# Designing a nanobody against 5-hydroxyisourate hydrolase

The target is 5-hydroxyisourate hydrolase from Alphaproteobacteria.

Target sequence: MGKLTTHVLDVAKGLPAAGLRLELFSLSEDNKTFITNQTTNKDGRCEQPLAQGDQFPKGIYQIEFNVGDYFKSGSAKLPGFLGIVPVQFFVENVEENYHVPLIVSPYSYSTYRGS

Starting nanobody, numbered sequentially along the chain: EVQLVESGGGLVQPGGSLRLSCAASGRTFRTNVMAWFRQAPGQEREFVAGIYLYNDKPLYADSVRGRFTNSRDNSKNTLYLQMNSLRAEDTAVYYCAAGRASVNSDTVKPSDIDYWGQGTLVTVSS

Predicted starting complex, target first:
């Protein structure tokens, strides 16, 4: 049974992004439905999969990373260029694992499907 | 604020059936589950049945599995509990509840609940 996981790297520090809040949504037609939220641990990962098994059917999902609040917690008055970083993806094969990491700095991000 | 209003409670004979309804209104602040709990006199509230809002996956306590069916009417934001084959031990005040449970769990705990209804009494008695 497949799992959805993530990993957040703060490339400005060269370290995992600890304490970064994120939310998972299911998307359909005109609806965006909340599934769960988590906060990254010291390794930049969530303690549990964001979804798995029967909770993770085929469909369109979006992880919303609160990057803005994460960089504000560093006590510097950084300009708030990035706020919520949405990553939308399609889950077709429910038996597969989906790893959707985020590489982030104050002014840029990238993502890909990892393993 | 979410408001939950239960209805459908009553007196029924053993082996009988009842259908409870829970009408939900107001804003849902990151709620992912609705559930039924029950409380018999002198006991703590116990989980009965739940349903995840994003995929309608039902959850059941072992004591009611096969006898109770949980469902939801999306157009009216109403949660239903069909209770069949009722027994004397099902007598309790039934509460509708809404909250945020781990999607990796097979149960819902009272600590997961942000909003409670007022309750509806179900009495199973000859």
């Amino acid at each position: 049974m497949g799992k959805l996981t993530t990993h957040v790297l703060d490339v400005a520090k060269g370290l995992p992004a600890a304490g970064l809040r994120l939310e998972l949504f299911s998307l359909s037609e005109d609806n965006k439905t909340f599934i769960t939220n988590q906060t990254t641990n010291k390794d930049g990962r969530c303690e549990q999969p964001l979804a798995q098994g029967d909770q993770f059917p085929k469909g369109i999902y979006q992880i919303e990373f609160n990057v803005g609040d994460y960089f504000k917690s560093g006590s510097a008055k950084l300009p708030g260029f990035l706020g919520i970083v949405p990553v939308q993806f399609f889950v077709e094969n429910v038996e597969e694992n989906y790893h959707v990491p985020l590489i982030v700095s104050p002014y840029s991000y990238s993502t890909y499907r990892g393993s | 604020e979410v408001q939950l209003v239960e209805s459908g409670g009553g007196l029924v004979q053993p082996g009988g059936s009842l259908r409870l309804s829970c009408a939900a209104s107001g804003r849902t602040f990151r709620t992912n589950v609705m559930a039924w709990f029950r409380q018999a006199p002198g006991q703590e509230r116990e989980f009965v049945a739940g349903i995840y809002l994003y995929n309608d996956k039902p959850l059941y306590a072992d004591s009611v599995r096969g006898r109770f069916t949980n469902s939801r009417d999306n157009s009216k934001n109403t949660l239903y509990l069909q209770m069949n084959s009722l027994r004397a031990e099902d007598t309790a005040v039934y509460y509708c509840a809404a909250g945020r449970a781990s999607v990796n769990s097979d149960t819902v705990k009272p600590s997961d609940i942000d909003y409670w209804g007022q309750g509806t009494l179900v009495t199973v008695s000859s």

Every structure and effect on binding described here is computed, not measured.

## Round 1

The nanobody mutations Tyr54→Leu/Arg100→Phe are predicted to diminish binding sharply. Originally, Tyr54 in CDR2 lies against the target's Thr33, Ile35 and Gln55 and hydrogen-bonds to Gln55, while Arg100 in CDR3 rests on the target's Phe34. Leucine cannot supply those side-chain hydrogen bonds, but the variant has no reliable pose, and either mutation could be responsible.

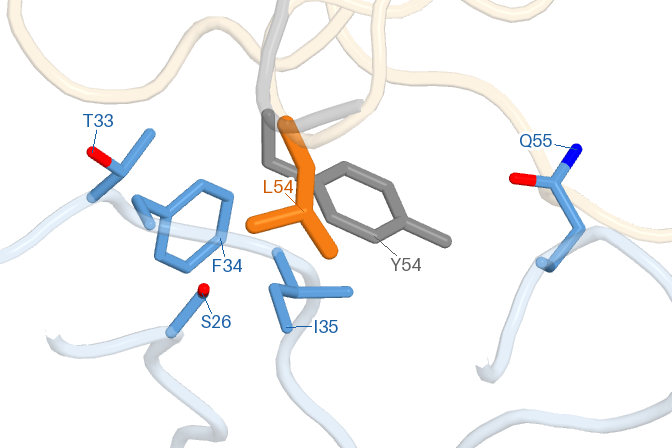
Tyr54→Leu overlaid on the earlier pose near Thr33, Ile35 and Gln55, with the old side chain gray, the new one orange and target residues blue. Only one of the repeated predictions is pictured each time, with dashes for its possible hydrogen bonds; a bond that most other predictions lack is treated as absent in the text.

## Round 2

Tyr54→Phe/Arg100→Ser, again on the starting design, is predicted to be damaging. Phenylalanine keeps the ring but lacks the hydroxyl, and serine is much shorter than the arginine that meets the target's Phe34. Either loss could matter, though the variant's placement is too uncertain to tell.

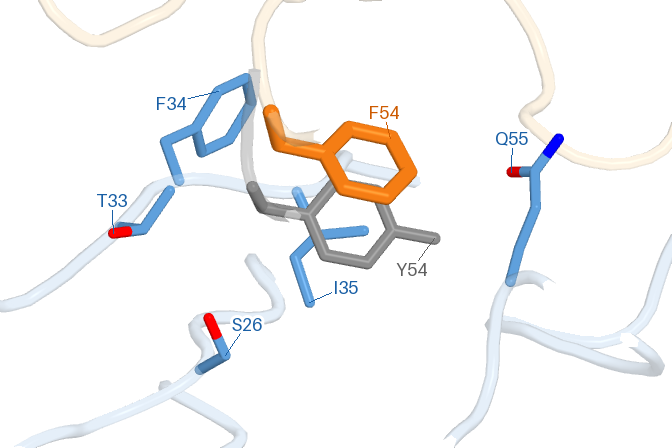
Tyr54→Phe beside the target's Thr33, Ile35 and Gln55.

## Round 3

With Tyr54→Asn/Asn104→Met, predicted binding falls steeply. Asn104 in CDR3 had hydrogen-bonded to the target's Gln48, Gln52 and Pro49 backbone, a role methionine suits poorly. Asparagine at 54 is polar but lacks a ring's broad surface. No dependable pose emerges, and the starting design stays.

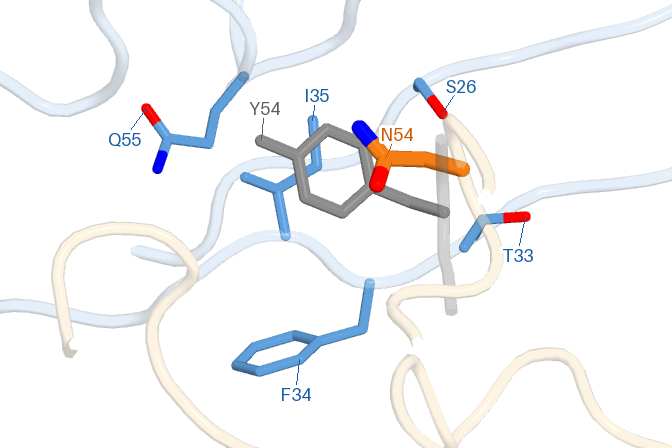
Tyr54→Asn with target residues Thr33, Ile35 and Gln55.

## Round 4

Tyr52→Trp/Val103→Ile is predicted to boost binding. In CDR3, Ile103 retains valine's contacts with the target's Ile35 and Thr36 and its backbone hydrogen bond to Gln55, while its packing shifts from Gln55 to Ala51. In CDR2, Trp52 only grazes Gln55, where tyrosine had packed. A better nonpolar fit at 103 is a plausible explanation, although neither mutation is tested alone. Both are carried forward.

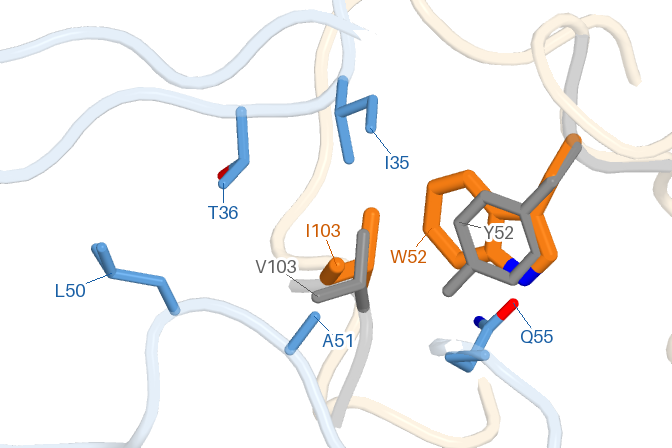
Val103→Ile and Tyr52→Trp near the target's Ile35, Thr36, Ala51 and Gln55.

## Round 5

Ile103→Val/Asn104→Ile is predicted to diminish binding relative to the round 4 design. Valine still meets the target's Ile35 and Ala51 but loses Thr36 and the backbone bond to Gln55. Ile104 trades asparagine's hydrogen bonds for packing on the target's Gln48, Pro49, Ala51 and Gln52, and the nanobody's Tyr54 leaves Thr33. The new packing apparently does not repay these losses.

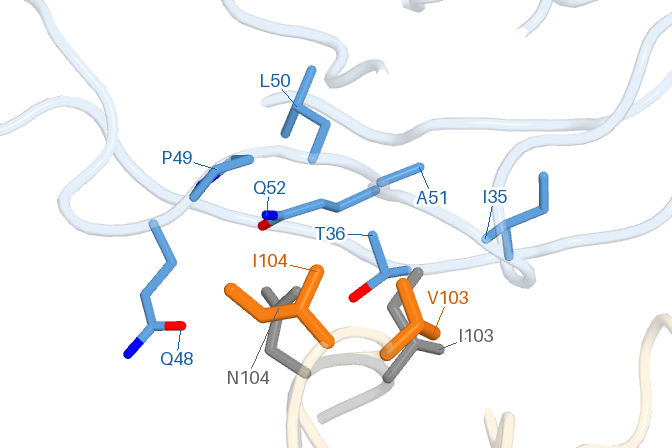
Ile103→Val and Asn104→Ile among the target's Ile35, Thr36, Gln48, Ala51 and Gln52.

## Round 6

Applied to the round 4 design, Phe29→Asp/Ser102→Tyr is predicted to be advantageous. Position 29 in CDR1 has no lasting target contact before or after. In CDR3, Tyr102 lies against the target's Gln48, which serine only brushed, so its larger surface may help.

Other contacts shift too. The nanobody's Asn104 swaps its hydrogen bond to the Pro49 backbone for one to the Gln52 backbone. Its Tyr54 gains the target's Ser26 but loses a hydrogen bond to Gln55, and its Lys57 leaves the target's Asp54. This becomes the best design so far.

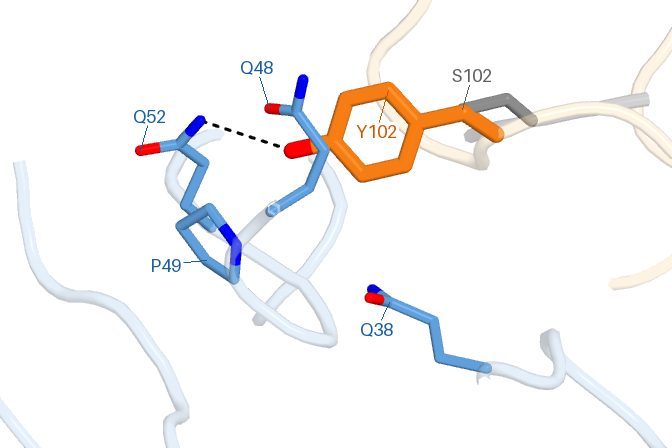
Ser102→Tyr near the target's Gln48, Pro49 and Gln52.

## Round 7

The prediction for Arg30→Tyr/Tyr102→Glu is diminished binding. Arg30 in CDR1 suits its strand patch well: it lies along the target's Glu23, Phe25 and Phe34 and forms a salt bridge with Glu23. Uncharged Tyr30 merely skims Phe34, and Glu102 hardly reaches the target's Gln48. Some contacts return elsewhere, including the nanobody's Lys57 with Asp54, but they seem insufficient to compensate.

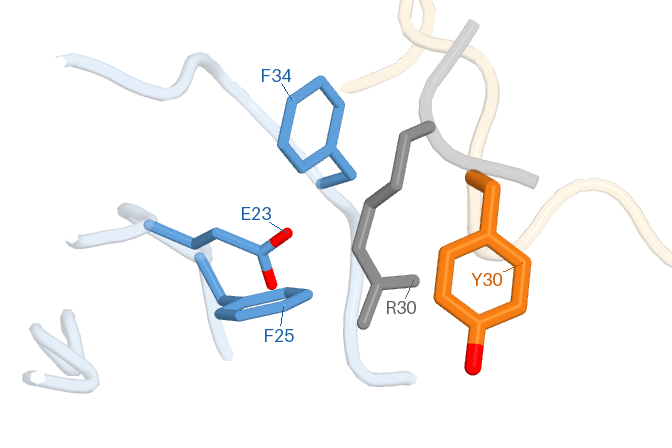
Arg30→Tyr facing the target's Glu23, Phe25 and Phe34.

## Round 8

Arg30→Thr/Tyr102→Pro is predicted to be severely damaging. Short, neutral threonine loses the salt bridge and keeps only a glancing contact with the target's Phe34. Pro102 makes no persistent contact, and the nanobody's Asn104 comes away from the target's Gln52 and Gln55. Proline restricts the backbone, so it may disturb this stretch of CDR3.

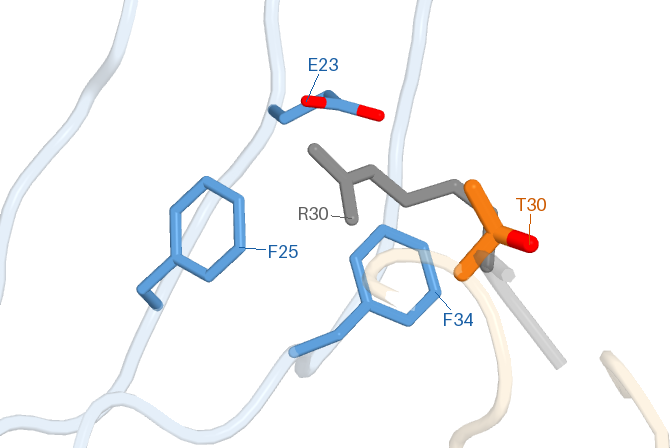
Arg30→Thr with the target's Glu23, Phe25 and Phe34.

## Round 9

A large drop in binding is predicted for Arg30→Tyr/Ile103→Thr. The variant cannot be placed with confidence, so any explanation rests on the earlier contacts. Tyrosine removes the charge opposite the target's Glu23, and threonine puts a smaller, polar group where isoleucine met the target's nonpolar Ile35 and Ala51.

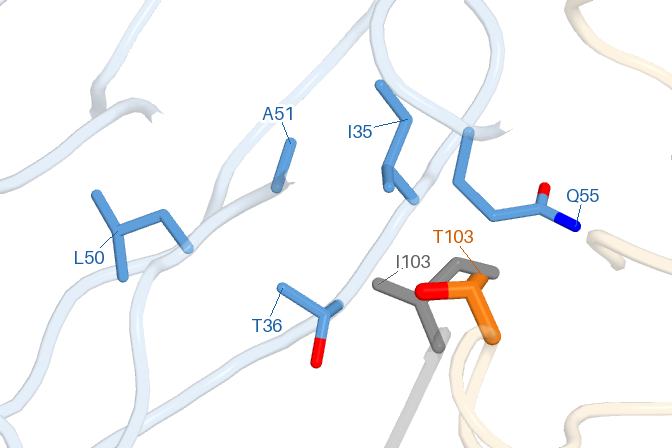
Ile103→Thr near the target's Ile35, Thr36 and Ala51.

## Round 10

Trp52→Tyr/Ile103→His is predicted to diminish binding greatly. Trp52 had only a marginal contact with the target's Gln55, and tyrosine occupied that position at the start. Suspicion therefore falls on histidine, whose polar ring may fit poorly beside the target's Ile35 and Ala51. There is no trustworthy pose to confirm this.

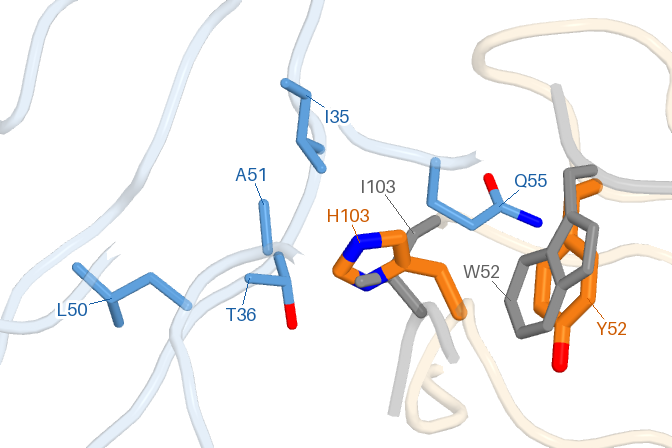
Ile103→His and Trp52→Tyr around the target's Ile35, Ala51 and Gln55.

## Round 11

Ile103→Val/Asn104→Ile, now on the round 6 design, is predicted to be highly damaging. It shortens the side chain against the target's Ile35 and removes the amide at 104, where asparagine hydrogen-bonded to the target's Gln52 backbone. Unlike in round 5, no clear pose results: the same pair can cost more on a different background.

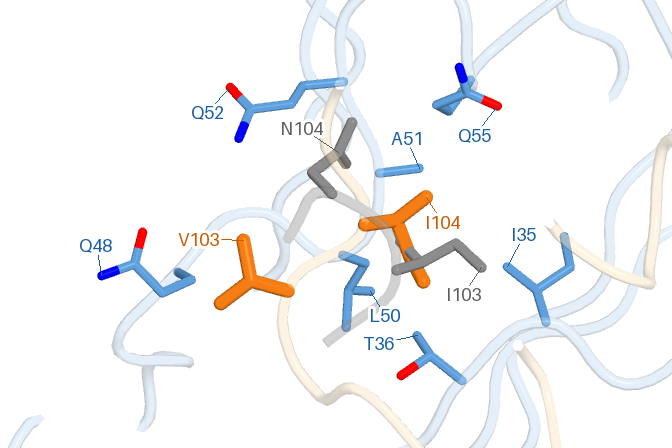
Asn104→Ile and Ile103→Val beside the target's Ile35, Ala51, Gln52 and Gln55.

## Round 12

For Tyr54→Phe/Tyr102→Val, the predicted loss of binding is large. Tyr54 had packed on the target's Ser26 and Ile35 and hydrogen-bonded to the Gln55 backbone, while Tyr102 covered Gln48. The missing hydroxyl may matter, as in round 2, but so may the shorter side chain at 102. The binding arrangement is unresolved.

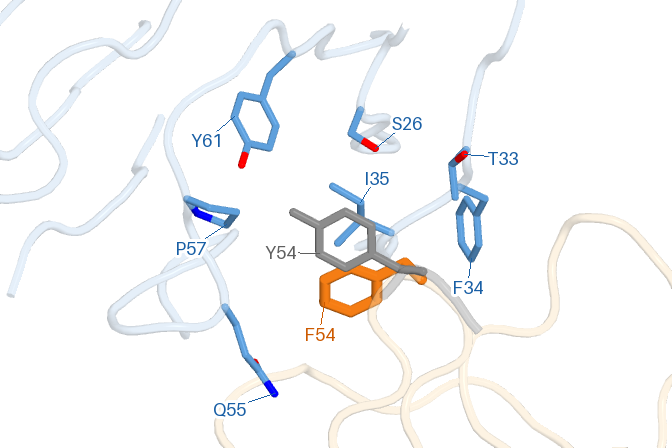
Tyr54→Phe near the target's Ser26, Ile35 and Gln55.

## Round 13

Asn32→Arg/Asn104→Tyr is predicted to diminish binding drastically. Asn32 in CDR1 sits against the target's Phe34 and hydrogen-bonds to the Ile35 backbone, a close approach that suits a short amide. Both replacements are much bulkier and may crowd the interface, though no credible pose is available to show it.

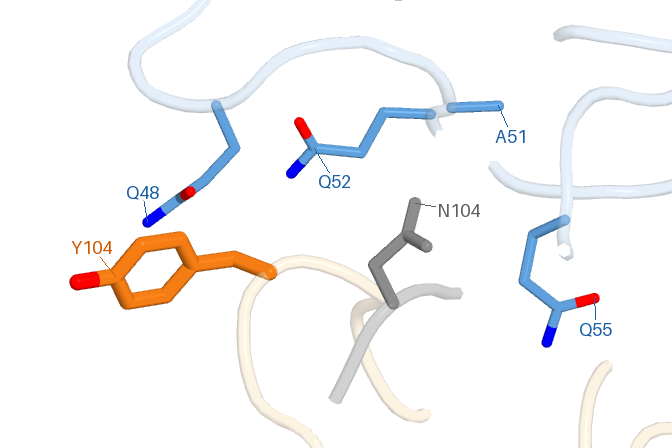
Asn104→Tyr superimposed on the earlier pose by the target's Gln48, Ala51, Gln52 and Gln55.

## Round 14

Binding is predicted to suffer heavily from Arg30→Ile/Thr31→Met. The model finds no convincing placement for this CDR1 variant. Thr31 had only brushed the target's Phe34, so the likelier cause is the loss of Arg30, since isoleucine has neither its reach nor its charge for the target's Glu23.

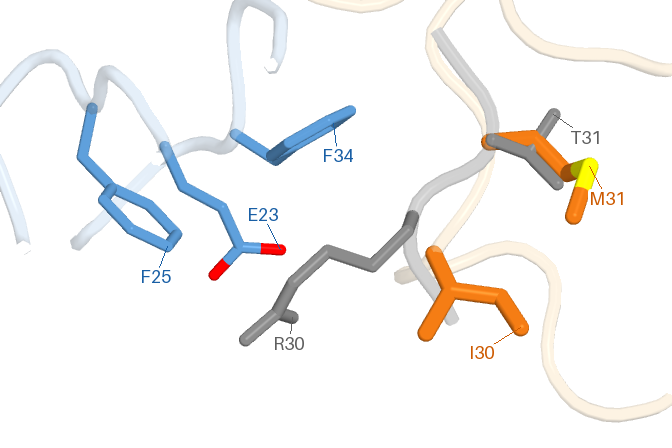
Arg30→Ile and Thr31→Met overlaid on the earlier pose near the target's Glu23, Phe25 and Phe34.

## Round 15

Asn55→His/Asn104→Tyr is also predicted to be very damaging. The nanobody's Asn55, in CDR2, had hydrogen-bonded to the target's Gln55, and histidine may not reproduce that geometry. The pose is again uncertain. Tyr104 is shared with round 13, which suggests, without isolating it, that a large ring fits badly beside the target's Gln52.

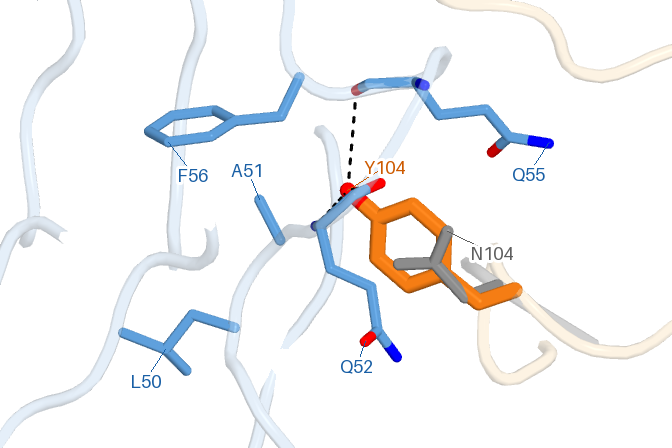
Asn104→Tyr next to the target's Ala51, Gln52 and Gln55.

## Round 16

Tyr102→Thr/Asn104→Leu is predicted to diminish binding. Thr102 hydrogen-bonds to the target's Gln48 in place of tyrosine's packing. Leu104 gives up the bond to the target's Gln52 backbone and lies against Gln48, Pro49, Ala51 and Gln52. The nanobody's Tyr54 regains a hydrogen bond to Gln55 but leaves Ser26. These exchanges do not clearly explain the decline, and the round 6 design remains the best so far.

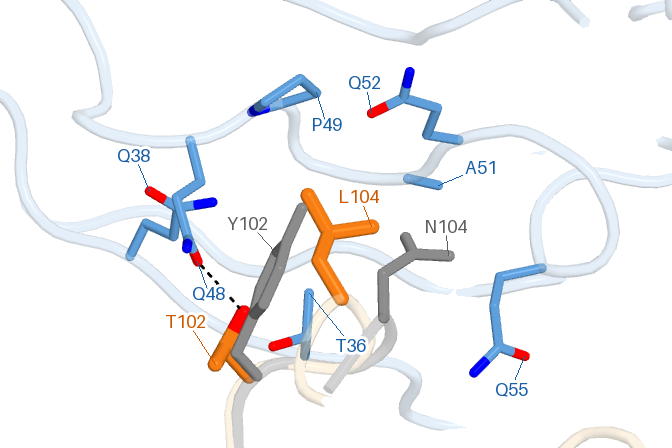
Asn104→Leu and Tyr102→Thr with the target's Gln48, Pro49, Ala51 and Gln52.

## Round 17

Asn32→Asp/Ile103→Leu is predicted to do major damage, although both mutations preserve size. Aspartate lacks the amide hydrogens that asparagine can offer the target's Ile35 backbone, and leucine branches differently from the isoleucine that fits against Ile35, Thr36 and Ala51. Without a reliable pose, both explanations remain tentative.

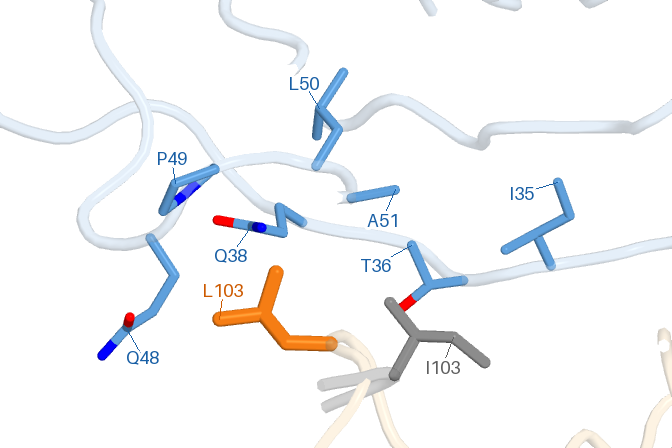
Ile103→Leu laid over the earlier pose near the target's Ile35, Thr36 and Ala51.

## Round 18

Tyr102→Asn/Asn104→Leu is predicted to boost binding over the round 6 design, and both mutations are kept. Asn102 hydrogen-bonds to the target's Gln48, while Leu104 replaces asparagine's bond to the Gln52 backbone with packing on Gln48, Ala51 and Gln52. Ile103 loses its packing on the target's Gln55, but CDR2 engages more fully: Trp52 packs on Gln55, Tyr54 regains a hydrogen bond to it, and Lys57 returns to Asp54.

This variant differs from round 16 only at position 102, so asparagine is predicted to outperform threonine there alongside Leu104. Both bond to Gln48, but the longer amide may do so while letting the loops sit better.

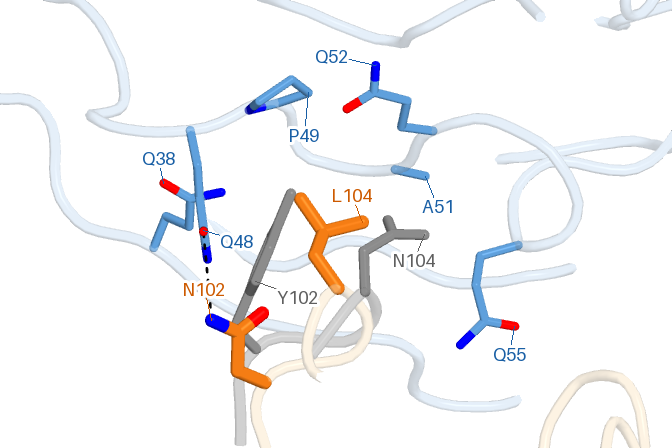
Asn104→Leu and Tyr102→Asn beside the target's Gln48, Ala51 and Gln52.

## The resulting design

The round 18 design is the best overall, carrying Phe29→Asp/Tyr52→Trp/Ser102→Asn/Val103→Ile/Asn104→Leu. It is predicted to bind far better than the starting nanobody, with moderate confidence in the modelled interface.

Final sequence: EVQLVESGGGLVQPGGSLRLSCAASGRTDRTNVMAWFRQAPGQEREFVAGIWLYNDKPLYADSVRGRFTNSRDNSKNTLYLQMNSLRAEDTAVYYCAAGRANILSDTVKPSDIDYWGQGTLVTVSS

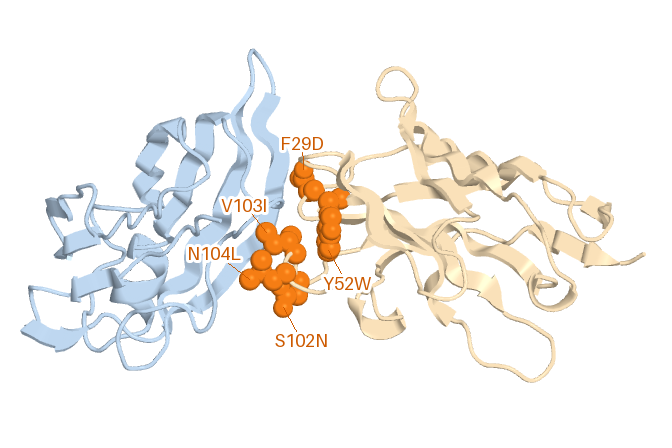
The whole final complex, with the target pale blue, the nanobody pale orange and side chains that differ from the start as orange spheres.

## What this target wants from a binder

On the target's strands, the predictions favor a long, positive side chain at nanobody position 30, where arginine pairs with Glu23 and lies against Phe25 and Phe34. They also favor keeping Asn32, a small amide that reaches the Ile35 backbone, and Arg100 against Phe34.

Around the target's Gln55, they favor the nanobody's Tyr54 for both ring and hydroxyl, supported by Trp52 and Asn55. The nanobody's Lys57 adds a salt bridge to the target's Asp54 in the final model.

In CDR3, they favor isoleucine at 103 against the target's Ile35, Thr36 and Ala51, and asparagine at 102 bonding to Gln48, together with leucine at 104 packing on that same target loop.

The predictions argue against removing Arg30 or Tyr54, putting charge at 32, proline at 102, polar or differently shaped residues at 103, or a bulky ring at 104. Because mutations came in pairs, most of these single-position preferences remain inferences.